The target is a bacterial HEPN domain-containing protein: MYLEDLCFDAQQAAEKALKALCIERGIEFPYVHDLARLITLLQDEGQPVPDEVTEAGRLTRYAVFTRYPGLDDPVTEEDHNRAVSIAERVVEWVEDRLDAGGGTPDS

The starting binder is a nanobody, numbered sequentially along its chain: QVQLVESGGGLVQPRGSLRLSCAASGFTVRLVNMSWYRQAPGKEREMVSTINRVYPKINYSDSVKGRFTISRDNAKNTVYLHMNSLKPEDTAVYYCNAQLFSSGPWGQGTQVTVSS

Predicted structure:
């Protein structure tokens, strides 16, 4: 249970980061948890997305995680470490884009 | 498992400085909105500063703007509050908080006392 909750937090961090970038760029997005879909929307609007950030699609499974045995394999420590690593790369990449794009031409 | 430990409080003279630390374990601070709150005797707990994972990145309450600086050290999984130009009104127990889905953990608090 605890690893699943932490992987959900990692997915939420990546999802909210990608949505924040969409909002900054005026990109409309549907109500979805599919991170690959959010990345495709960014790409379609002209935002290059690094390969390491496209791995965010692997986090989507954690948005709909279930407790029932036999529906999904248990989350391992390795799964958690990978989820955190992916989420960190996404969040840092988005922050860099927001800082570069939002960096002050408020005149 | 998930834990926040505040440290760095103490007794300091007015106009002095202090650095508070919030060490996190069991989760990654980079992925979480982190906040400092404080509670003076007889008062409600109030927000001091927040460092978000994404935009808007950093917020300060009006009472501390220009005097306090929040920062995050991702390698140490720690959030800091640098407090400068301290006033008697800053005397409080300072708490760290993390916005996790399943919980919103708080630390035990660290006492800051500003005396004349």
């Amino acid at each position: 249970m605890y690893l699943e909750d932490l992987c959900f937090d990692a997915q939420q961090a990546a999802e909210k980061a990608l949505k924040a970038l969409c909002i900054e760029r005026g990109i409309e997005f549907p109500y979805v948890h599919d991170l690959a879909r959010l990345i495709t929307l960014l790409q379609d609007e002209g935002q290059p997305v690094p390969d390491e950030v496209t791995e965010a699609g692997r986090l989507t499974r954690y948005a709909v995680f279930t407790r029932y045995p036999g529906l999904d394999d248990p989350v391992t420590e390795e799964d958690h470490n990978r989820a955190v690593s992916i989420a960190e790369r996404v969040v840092e990449w988005v922050e860099d884009r927001l800082d570069a794009g939002g960096g002050t031409p408020d005149s | 498992q998930v834990q926040l430990v505040e440290s760095g409080g103490g007794l300091v003279q007015p106009r002095g400085s202090l650095r508070l630390s919030c060490a996190a374990s069991g989760f990654t601070v980079r992925l979480v909105n982190m906040s400092w709150y404080r509670q003076a005797p007889g008062k409600e707990r109030e927000m001091v500063s927040t460092i978000n994972r994404v935009y808007p990145k950093i917020n300060y309450s009006d009472s501390v703007k220009g005097r306090f600086t929040i920062s995050r050290d991702n390698a140490k999984n720690t959030v800091y509050l640098h407090m400068n130009s301290l006033k008697p009104e800053d005397t409080a127990v300072y708490y760290c908080n993390a916005q996790l889905f399943s919980s919103g953990p708080w630390g035990q608090g660290t006492q800051v006392t500003v005396s004349s």

All structures and binding changes here are computed predictions, not laboratory measurements.

Q: The binder's Arg30 (CDR1) contacts target Val91 and forms a salt bridge with Glu95. Its Arg53 (CDR2) rests on target Ala13, and its Ser102 (CDR3) on target Asp5. What's the verdict on R30K, R53W and S102G?

A: Unfavourable, with much weaker predicted binding. No reliable pose emerges, so the responsible substitution is unknown. The starting design remains the running best.

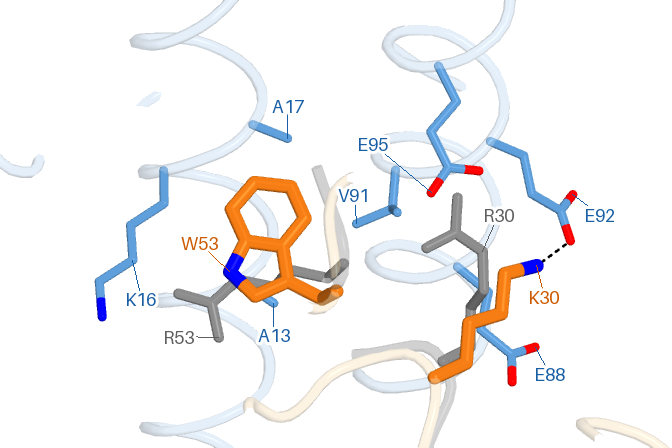
R53W and R30K near target Ala13, Val91 and Glu95, with old side chains gray, new ones orange and target residues blue. Each close-up shows one of several predicted models, with close polar atoms joined by dashes; the text counts only contacts that most of the models share.

Q: The binder's Leu31 (CDR1) nestles among target Ala10, Ala13, Val84, Ala87 and Glu88. Its Tyr55 (CDR2) grazes target Leu98, and its Leu100 (CDR3) lies against target Asp9. Is binding better with L31R, Y55F and L100N?

A: No, it is predicted to be far worse. The candidate has no dependable placement, but a charge in Leu31's mostly nonpolar site is a plausible liability.

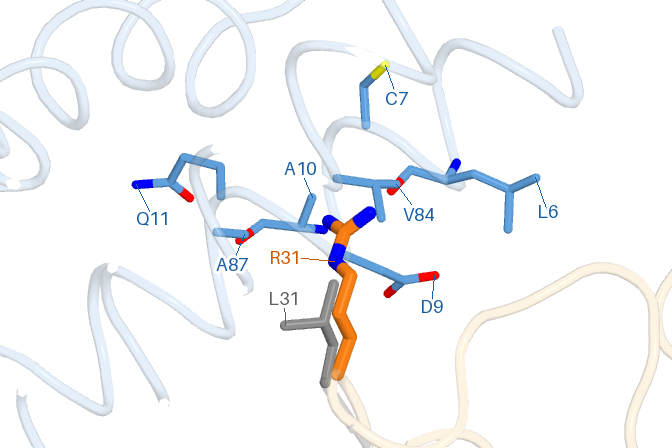
L31R overlaid on the earlier pose, near target Ala10, Val84 and Ala87.

Q: The binder's Arg30 and Lys57 (CDR2) both form salt bridges with target Glu95, while its Leu100 contacts target Asp9. Is this binder improved by R30Y, K57S and L100Y?

A: It appears not; predicted binding worsens sharply and the pose is uncertain. Removing both positive partners of Glu95 may contribute, as may the bulkier tyrosine at 100.

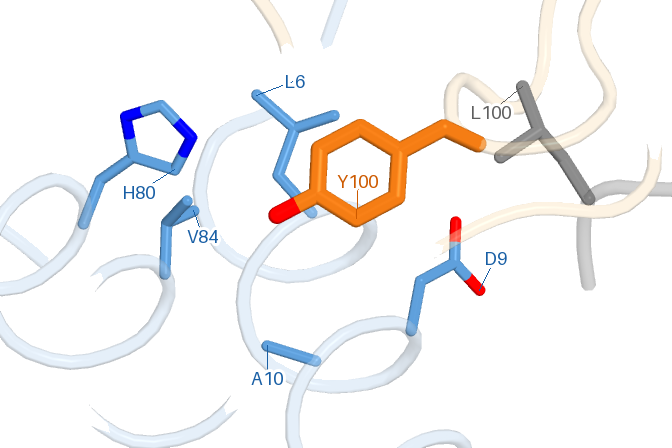
L100Y near target Leu6, Asp9 and Ala10.

Q: The binder's Phe27 (CDR1) brushes target Leu6, its Val54 (CDR2) sits on target Ala17, and its Leu100 on target Asp9. Is the F27D, V54T, L100T candidate stronger than the running best?

A: No, it is modelled as much weaker, without a trustworthy pose. Each substitution makes a hydrophobic position more polar, which may be costly, though their effects cannot be separated.

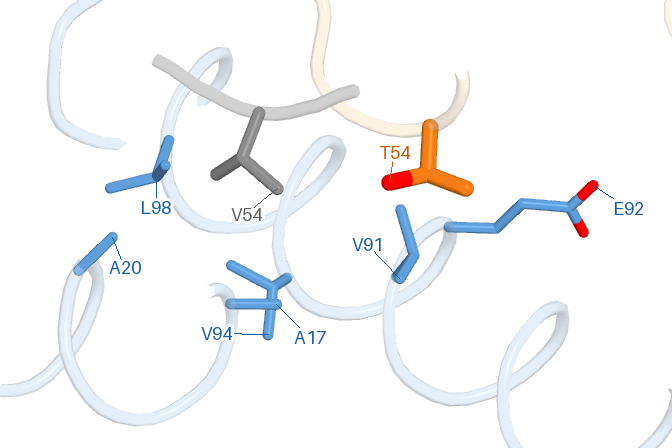
V54T overlaid on the earlier pose, near target Ala17, Val94 and Leu98.

Q: The binder's Arg53 leans on target Ala13. True or false: R53F would cost the binder some of its binding.

A: False; it gains predicted binding, and R53F is carried forward. Phe53 keeps Ala13 and adds target Val91. The binder's Phe101 (CDR3) now reaches target Gln12 and Lys16, and its Ser102 gains a backbone hydrogen bond to target Asp9, while Arg30 leaves target Val91 and Leu31 leaves target Ala10. A phenyl ring probably fits the nonpolar patch of Ala13 and Val91 better than a charged arginine does.

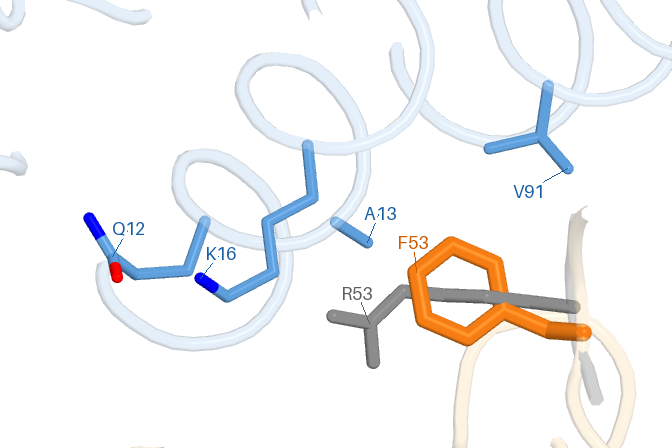
R53F with target Gln12, Ala13, Lys16 and Val91.

Q: The binder's Leu31 and Phe53 both touch target Ala13 and Val91, and its Ser102 contacts target Asp5 and hydrogen-bonds to Asp9. Is complex formation favoured or disfavoured by L31M, F53W and S102Y?

A: Strongly disfavoured in the prediction, with no convincing pose. The larger rings may crowd the interface, but there are no contacts to confirm this.

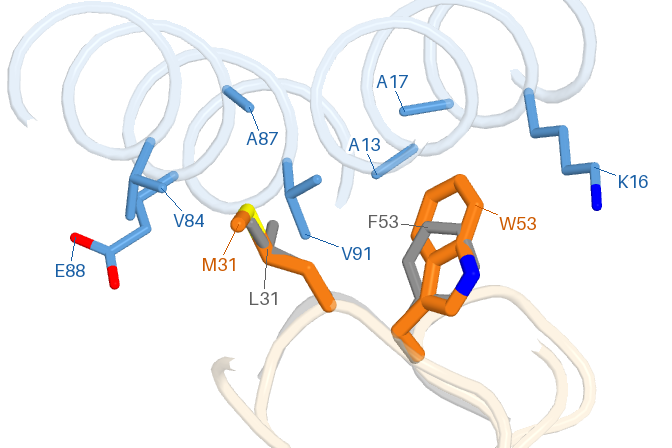
L31M and F53W near target Ala13, Val84, Ala87 and Val91.

Q: The binder's Phe53 covers target Ala13 and Val91, while its Leu100 and Ser102 meet target Asp9. What's the verdict on F53H, L100D and S102H?

A: Unfavourable, with far weaker expected binding and an unresolved pose. Aspartate at 100 could repel target Asp9, and histidine offers a more polar ring to the patch under position 53.

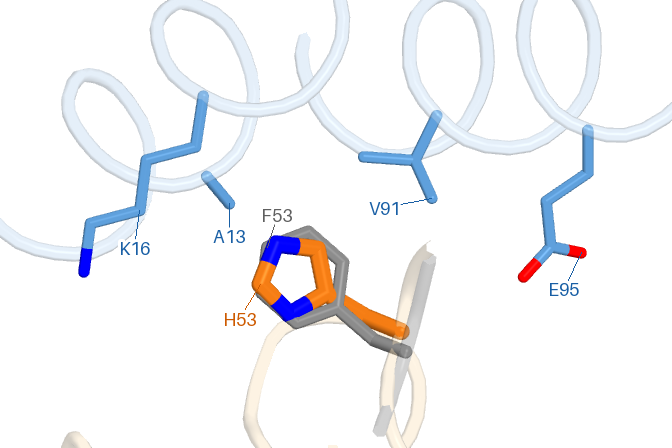
F53H near target Ala13, Lys16 and Val91.

Q: The binder's Pro56 (CDR2) has no lasting contact with the target. Does the binder bind better with P56S?

A: No, worse, according to the prediction. Ser56 only skims target Glu95. The binder's Tyr55 gains a backbone hydrogen bond to Glu95 and its Phe53 reaches target Lys16, but Lys57 loses its salt bridge and Phe101 slips off target Gln12 and Lys16. The cost seems to come indirectly, through shifts in other residues.

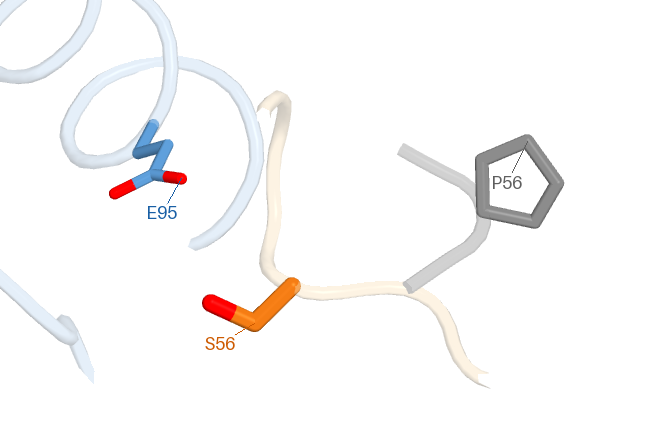
P56S near target Glu95, with the old binder overlaid on the new pose.

Q: The binder's Arg30 pairs with target Glu95, and its Leu100 touches target Asp9. Its Phe101 lies against target Phe8, Gln12 and Lys16, with a backbone hydrogen bond to Asp9. Is this binder improved by R30K, L100M and F101I?

A: It appears not; computed binding drops steeply. Lys30 switches its salt bridge to target Glu92, Met100 keeps Asp9, and Ile101 loses Lys16, which Phe53 picks up. Ser102 also loses its backbone bond to Asp9. Leaving Glu95 and loosening CDR3 may both matter.

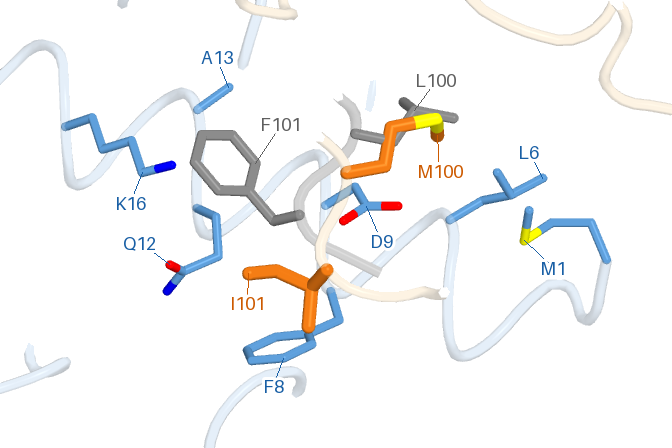
F101I and L100M near target Phe8, Asp9, Gln12 and Lys16.

Q: The binder's Phe101 spans target Phe8, Gln12 and Lys16. Is the F101Y candidate stronger than the running best?

A: No, it is predicted to be weaker. Tyr101 keeps Phe8 and the backbone bond to target Asp9 but gives up Gln12 and Lys16, although Phe53 takes up the latter. The added hydroxyl finds no target partner, so the lost packing probably goes unrepaid.

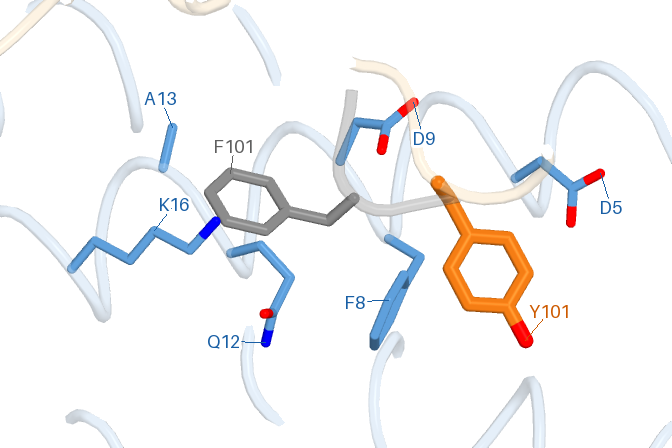
F101Y with target Phe8, Asp9, Gln12 and Lys16.

Q: The binder's Leu31 and Phe53 share target Ala13 and Val91, and its Val54 lightly touches target Ala17, Ala20, Val94 and Leu98. True or false: L31K, F53L and V54Y would cost some binding.

A: True, much of the predicted binding is lost, and the candidate cannot be placed reliably. Burying lysine at 31 is one possible cause, and crowding by tyrosine at 54 is another.

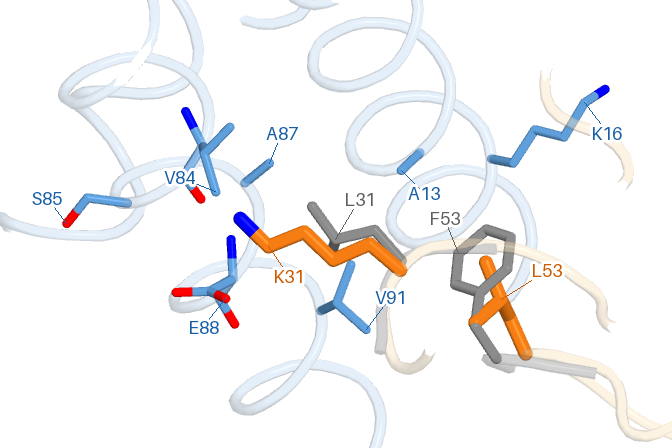
L31K and F53L overlaid on the earlier pose, near target Ala13, Val84 and Val91.

Q: The binder's Gly26 (CDR1) grazes target Leu6, its Phe53 rests on target Ala13 and Val91, and its Leu100 on target Asp9. Is complex formation favoured or disfavoured by G26T, F53Y and L100D?

A: Heavily disfavoured, as modelled, with no settled pose. Aspartate beside target Asp9 is again a suspect, so the result says little about tyrosine at 53 alone.

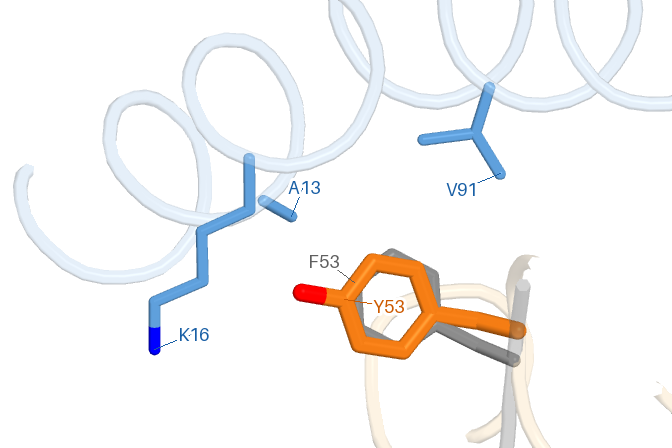
F53Y near target Ala13, Lys16 and Val91.

Q: The ring of the binder's Phe101 meets target Phe8, Gln12 and Lys16. What's the verdict on F101L?

A: Unfavourable, with weaker predicted binding. Leu101 retains Phe8 and the backbone bond to target Asp9 but no longer reaches Gln12 or Lys16. Like tyrosine, it appears to surrender packing without adding an interaction of its own.

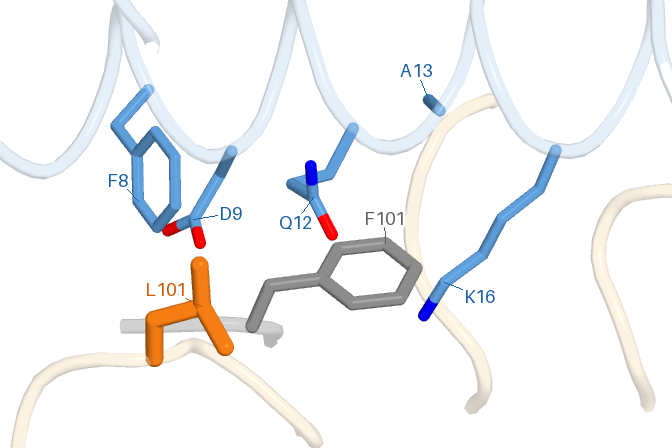
F101L with target Phe8, Asp9, Gln12 and Lys16.

Q: The binder's Val29 (CDR1) has no regular target contact, its Phe101 touches target Phe8, Gln12 and Lys16, and its Ser103 (CDR3) brushes target Met1. Is binding better with V29I, F101S and S103G?

A: No, it is predicted to be about the same, so the R53F design stays the running best. Ile29 and Gly103 make no steady contacts. Ser101 loses Gln12 and Lys16 but keeps Phe8 and the backbone bond to target Asp9, and adds a side-chain hydrogen bond to Asp9. Ser102 loses its bonds to Asp9, while Phe53 gains Lys16. These gains and losses may roughly cancel.

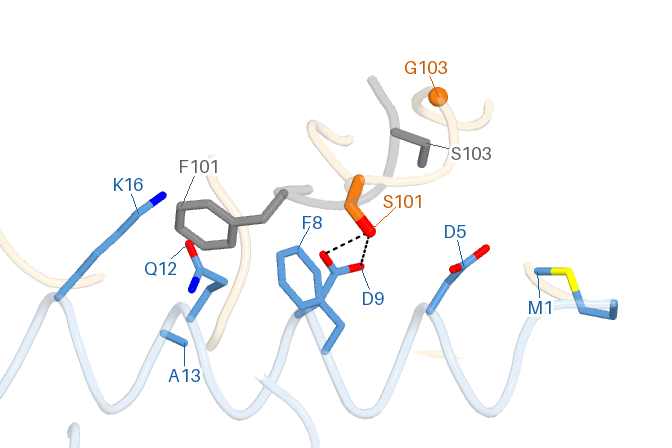
F101S and S103G near target Met1, Phe8 and Asp9.

Q: The binder's Leu31 sits in the patch around target Ala13 and Val84, its Leu100 on target Asp9, and its Phe101 on target Phe8, Gln12 and Lys16. Is this binder improved by L31N, L100R and F101Y?

A: It appears not; predicted binding falls a long way and no pose is credible. F101Y is already unfavourable alone, and making both leucines polar may deepen the loss.

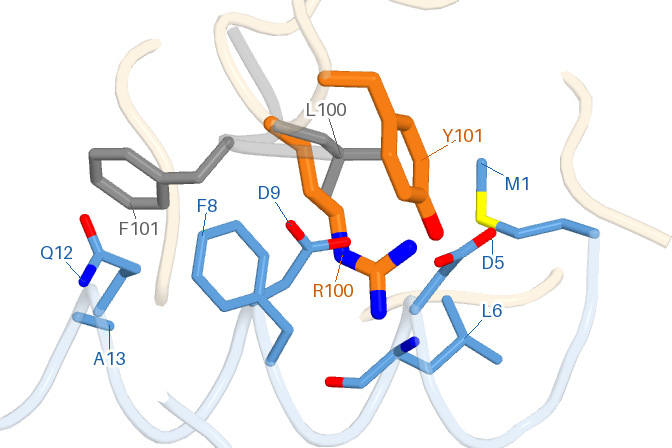
F101Y and L100R overlaid on the earlier pose, near target Phe8, Asp9 and Gln12.

Q: The binder's Val54 skims target Ala17, Ala20, Val94 and Leu98, its Tyr55 skims target Leu98, and its Phe101 lies on target Phe8, Gln12 and Lys16. Is the V54I, Y55R, F101S candidate stronger than the running best?

A: Yes, it is predicted to be stronger, and all three substitutions are kept. Ile54 fits against target Ala17, Val94, Glu95 and Leu98. Arg55 lies along Leu98 and hydrogen-bonds to its backbone. Ser101 again trades Gln12 and Lys16 for a side-chain bond to target Asp9, with Phe53 taking Lys16. Ser102 leaves target Asp5 and Asp9 for Met1. Closer CDR2 packing is a plausible source of the gain, though no substitution is isolated.

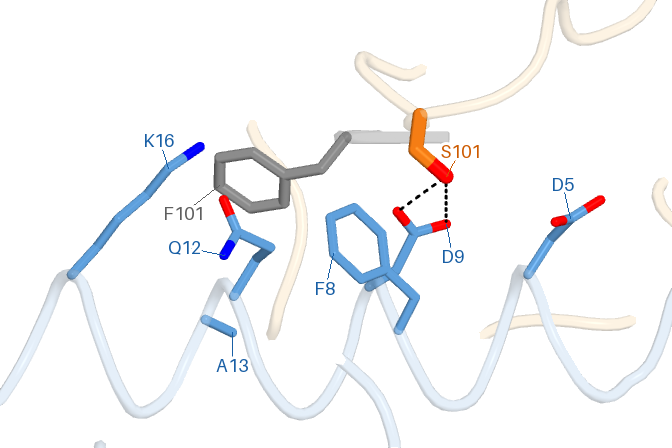
F101S with target Phe8, Asp9, Gln12 and Lys16.

Q: The binder's Leu100 now contacts target Met1 and Asp9. True or false: L100S would cost some binding.

A: True, predicted binding declines. Ser100 hydrogen-bonds to Asp9, but leucine's packing is gone, and the binder's Val2 and Ser102 also lose Met1. The new bond apparently cannot make up for that lost surface contact.

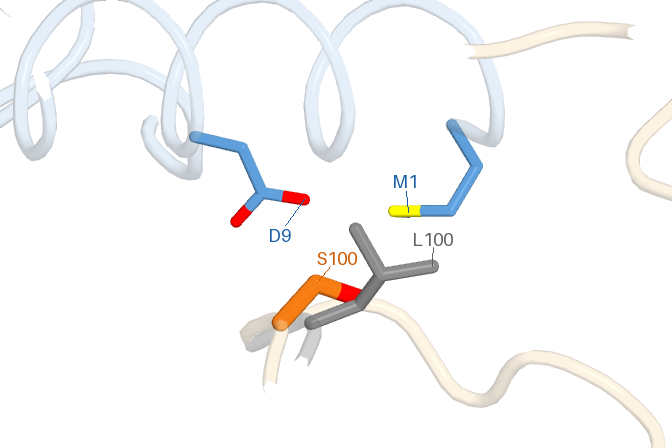
L100S with target Met1 and Asp9.

Q: The binder's Arg30 forms a salt bridge with target Glu95. Is complex formation favoured or disfavoured by R30H?

A: Disfavoured, by prediction. His30 touches target Val91 and Glu92 and hydrogen-bonds to Glu95, but the salt bridge disappears. A mostly neutral histidine probably suits this acidic stretch of helix less well than arginine.

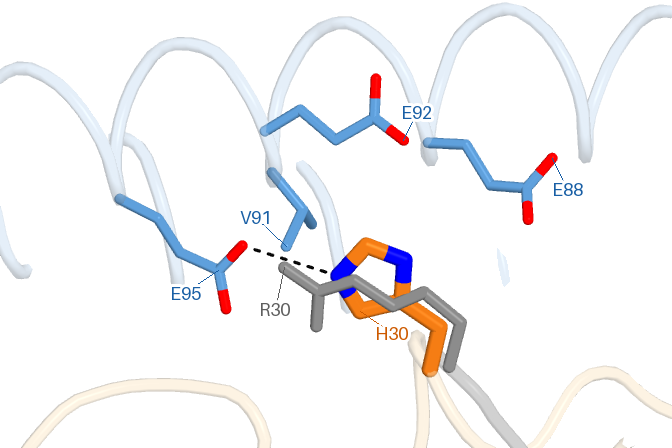
R30H with target Val91, Glu92 and Glu95.

Q: The binder's Pro56 and Ile58 (CDR2) make no steady target contact, and its Ser103 just reaches target Met1. What's the verdict on P56N, I58T and S103G?

A: Favourable: predicted binding improves, and all three are kept. None of the new residues holds a contact with the target. The binder's Arg55 gains packing on target Glu95, while its Ser102 leaves target Met1. The contacts do not clearly explain the gain, which may reflect a change in loop shape.

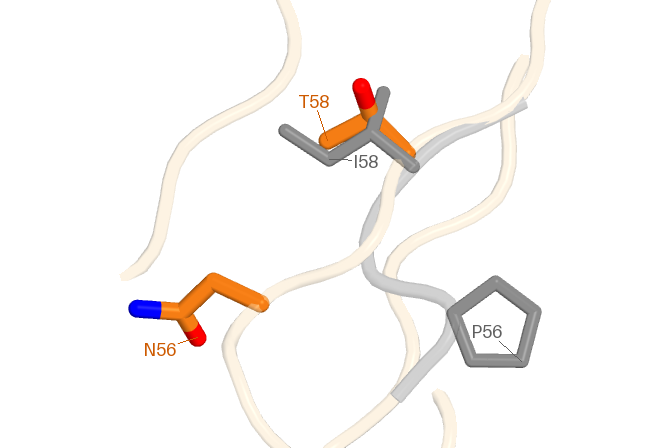
P56N and I58T, with the old binder overlaid on the new pose and no target residue near enough to draw.

The best design overall carries R53F, V54I, Y55R, P56N, I58T, F101S and S103G, and is predicted to bind far better than the start: QVQLVESGGGLVQPRGSLRLSCAASGFTVRLVNMSWYRQAPGKEREMVSTINFIRNKTNYSDSVKGRFTISRDNAKNTVYLHMNSLKPEDTAVYYCNAQLSSGGPWGQGTQVTVSS

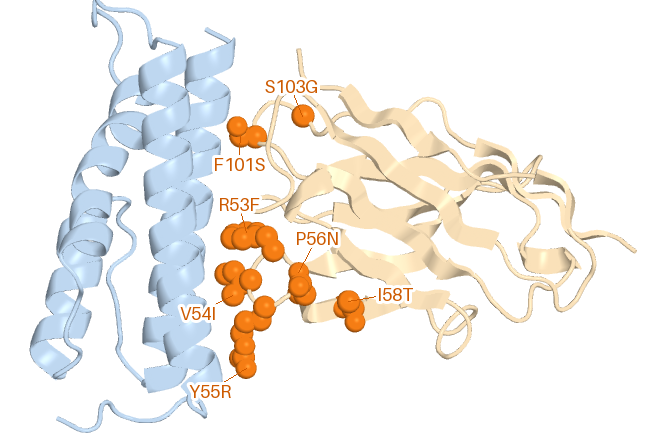
The whole final complex, with the target pale blue, the binder pale orange and side chains that differ from the start as orange spheres.

Q: What does this target want from a binder?

A: The predictions favour a hydrophobic centre with polar contacts at its edges, set against the target's helices. The binder's Leu31 covers target Ala13, Val84, Ala87 and Glu88, its Phe53 covers target Ala13, Lys16 and Val91, and its Ile54 meets target Lys16 and Ala17. At the acidic edge, the favoured design has arginine at binder positions 30 and 55, forming salt bridges with target Glu95 and Asp99 respectively. In CDR3, Leu100 packs against target Asp9, while Ser101 touches target Phe8 and hydrogen-bonds to Asp9 through both backbone and side chain. The evidence for Phe53, Arg30 and Leu100 is the most direct, since each is compared through a single substitution.

The predictions argue against histidine at 30, serine at 100, and tyrosine or leucine at 101. Polar or charged residues at 31, aspartate at 100 and other rings at 53 also look risky, though they appear only alongside other substitutions.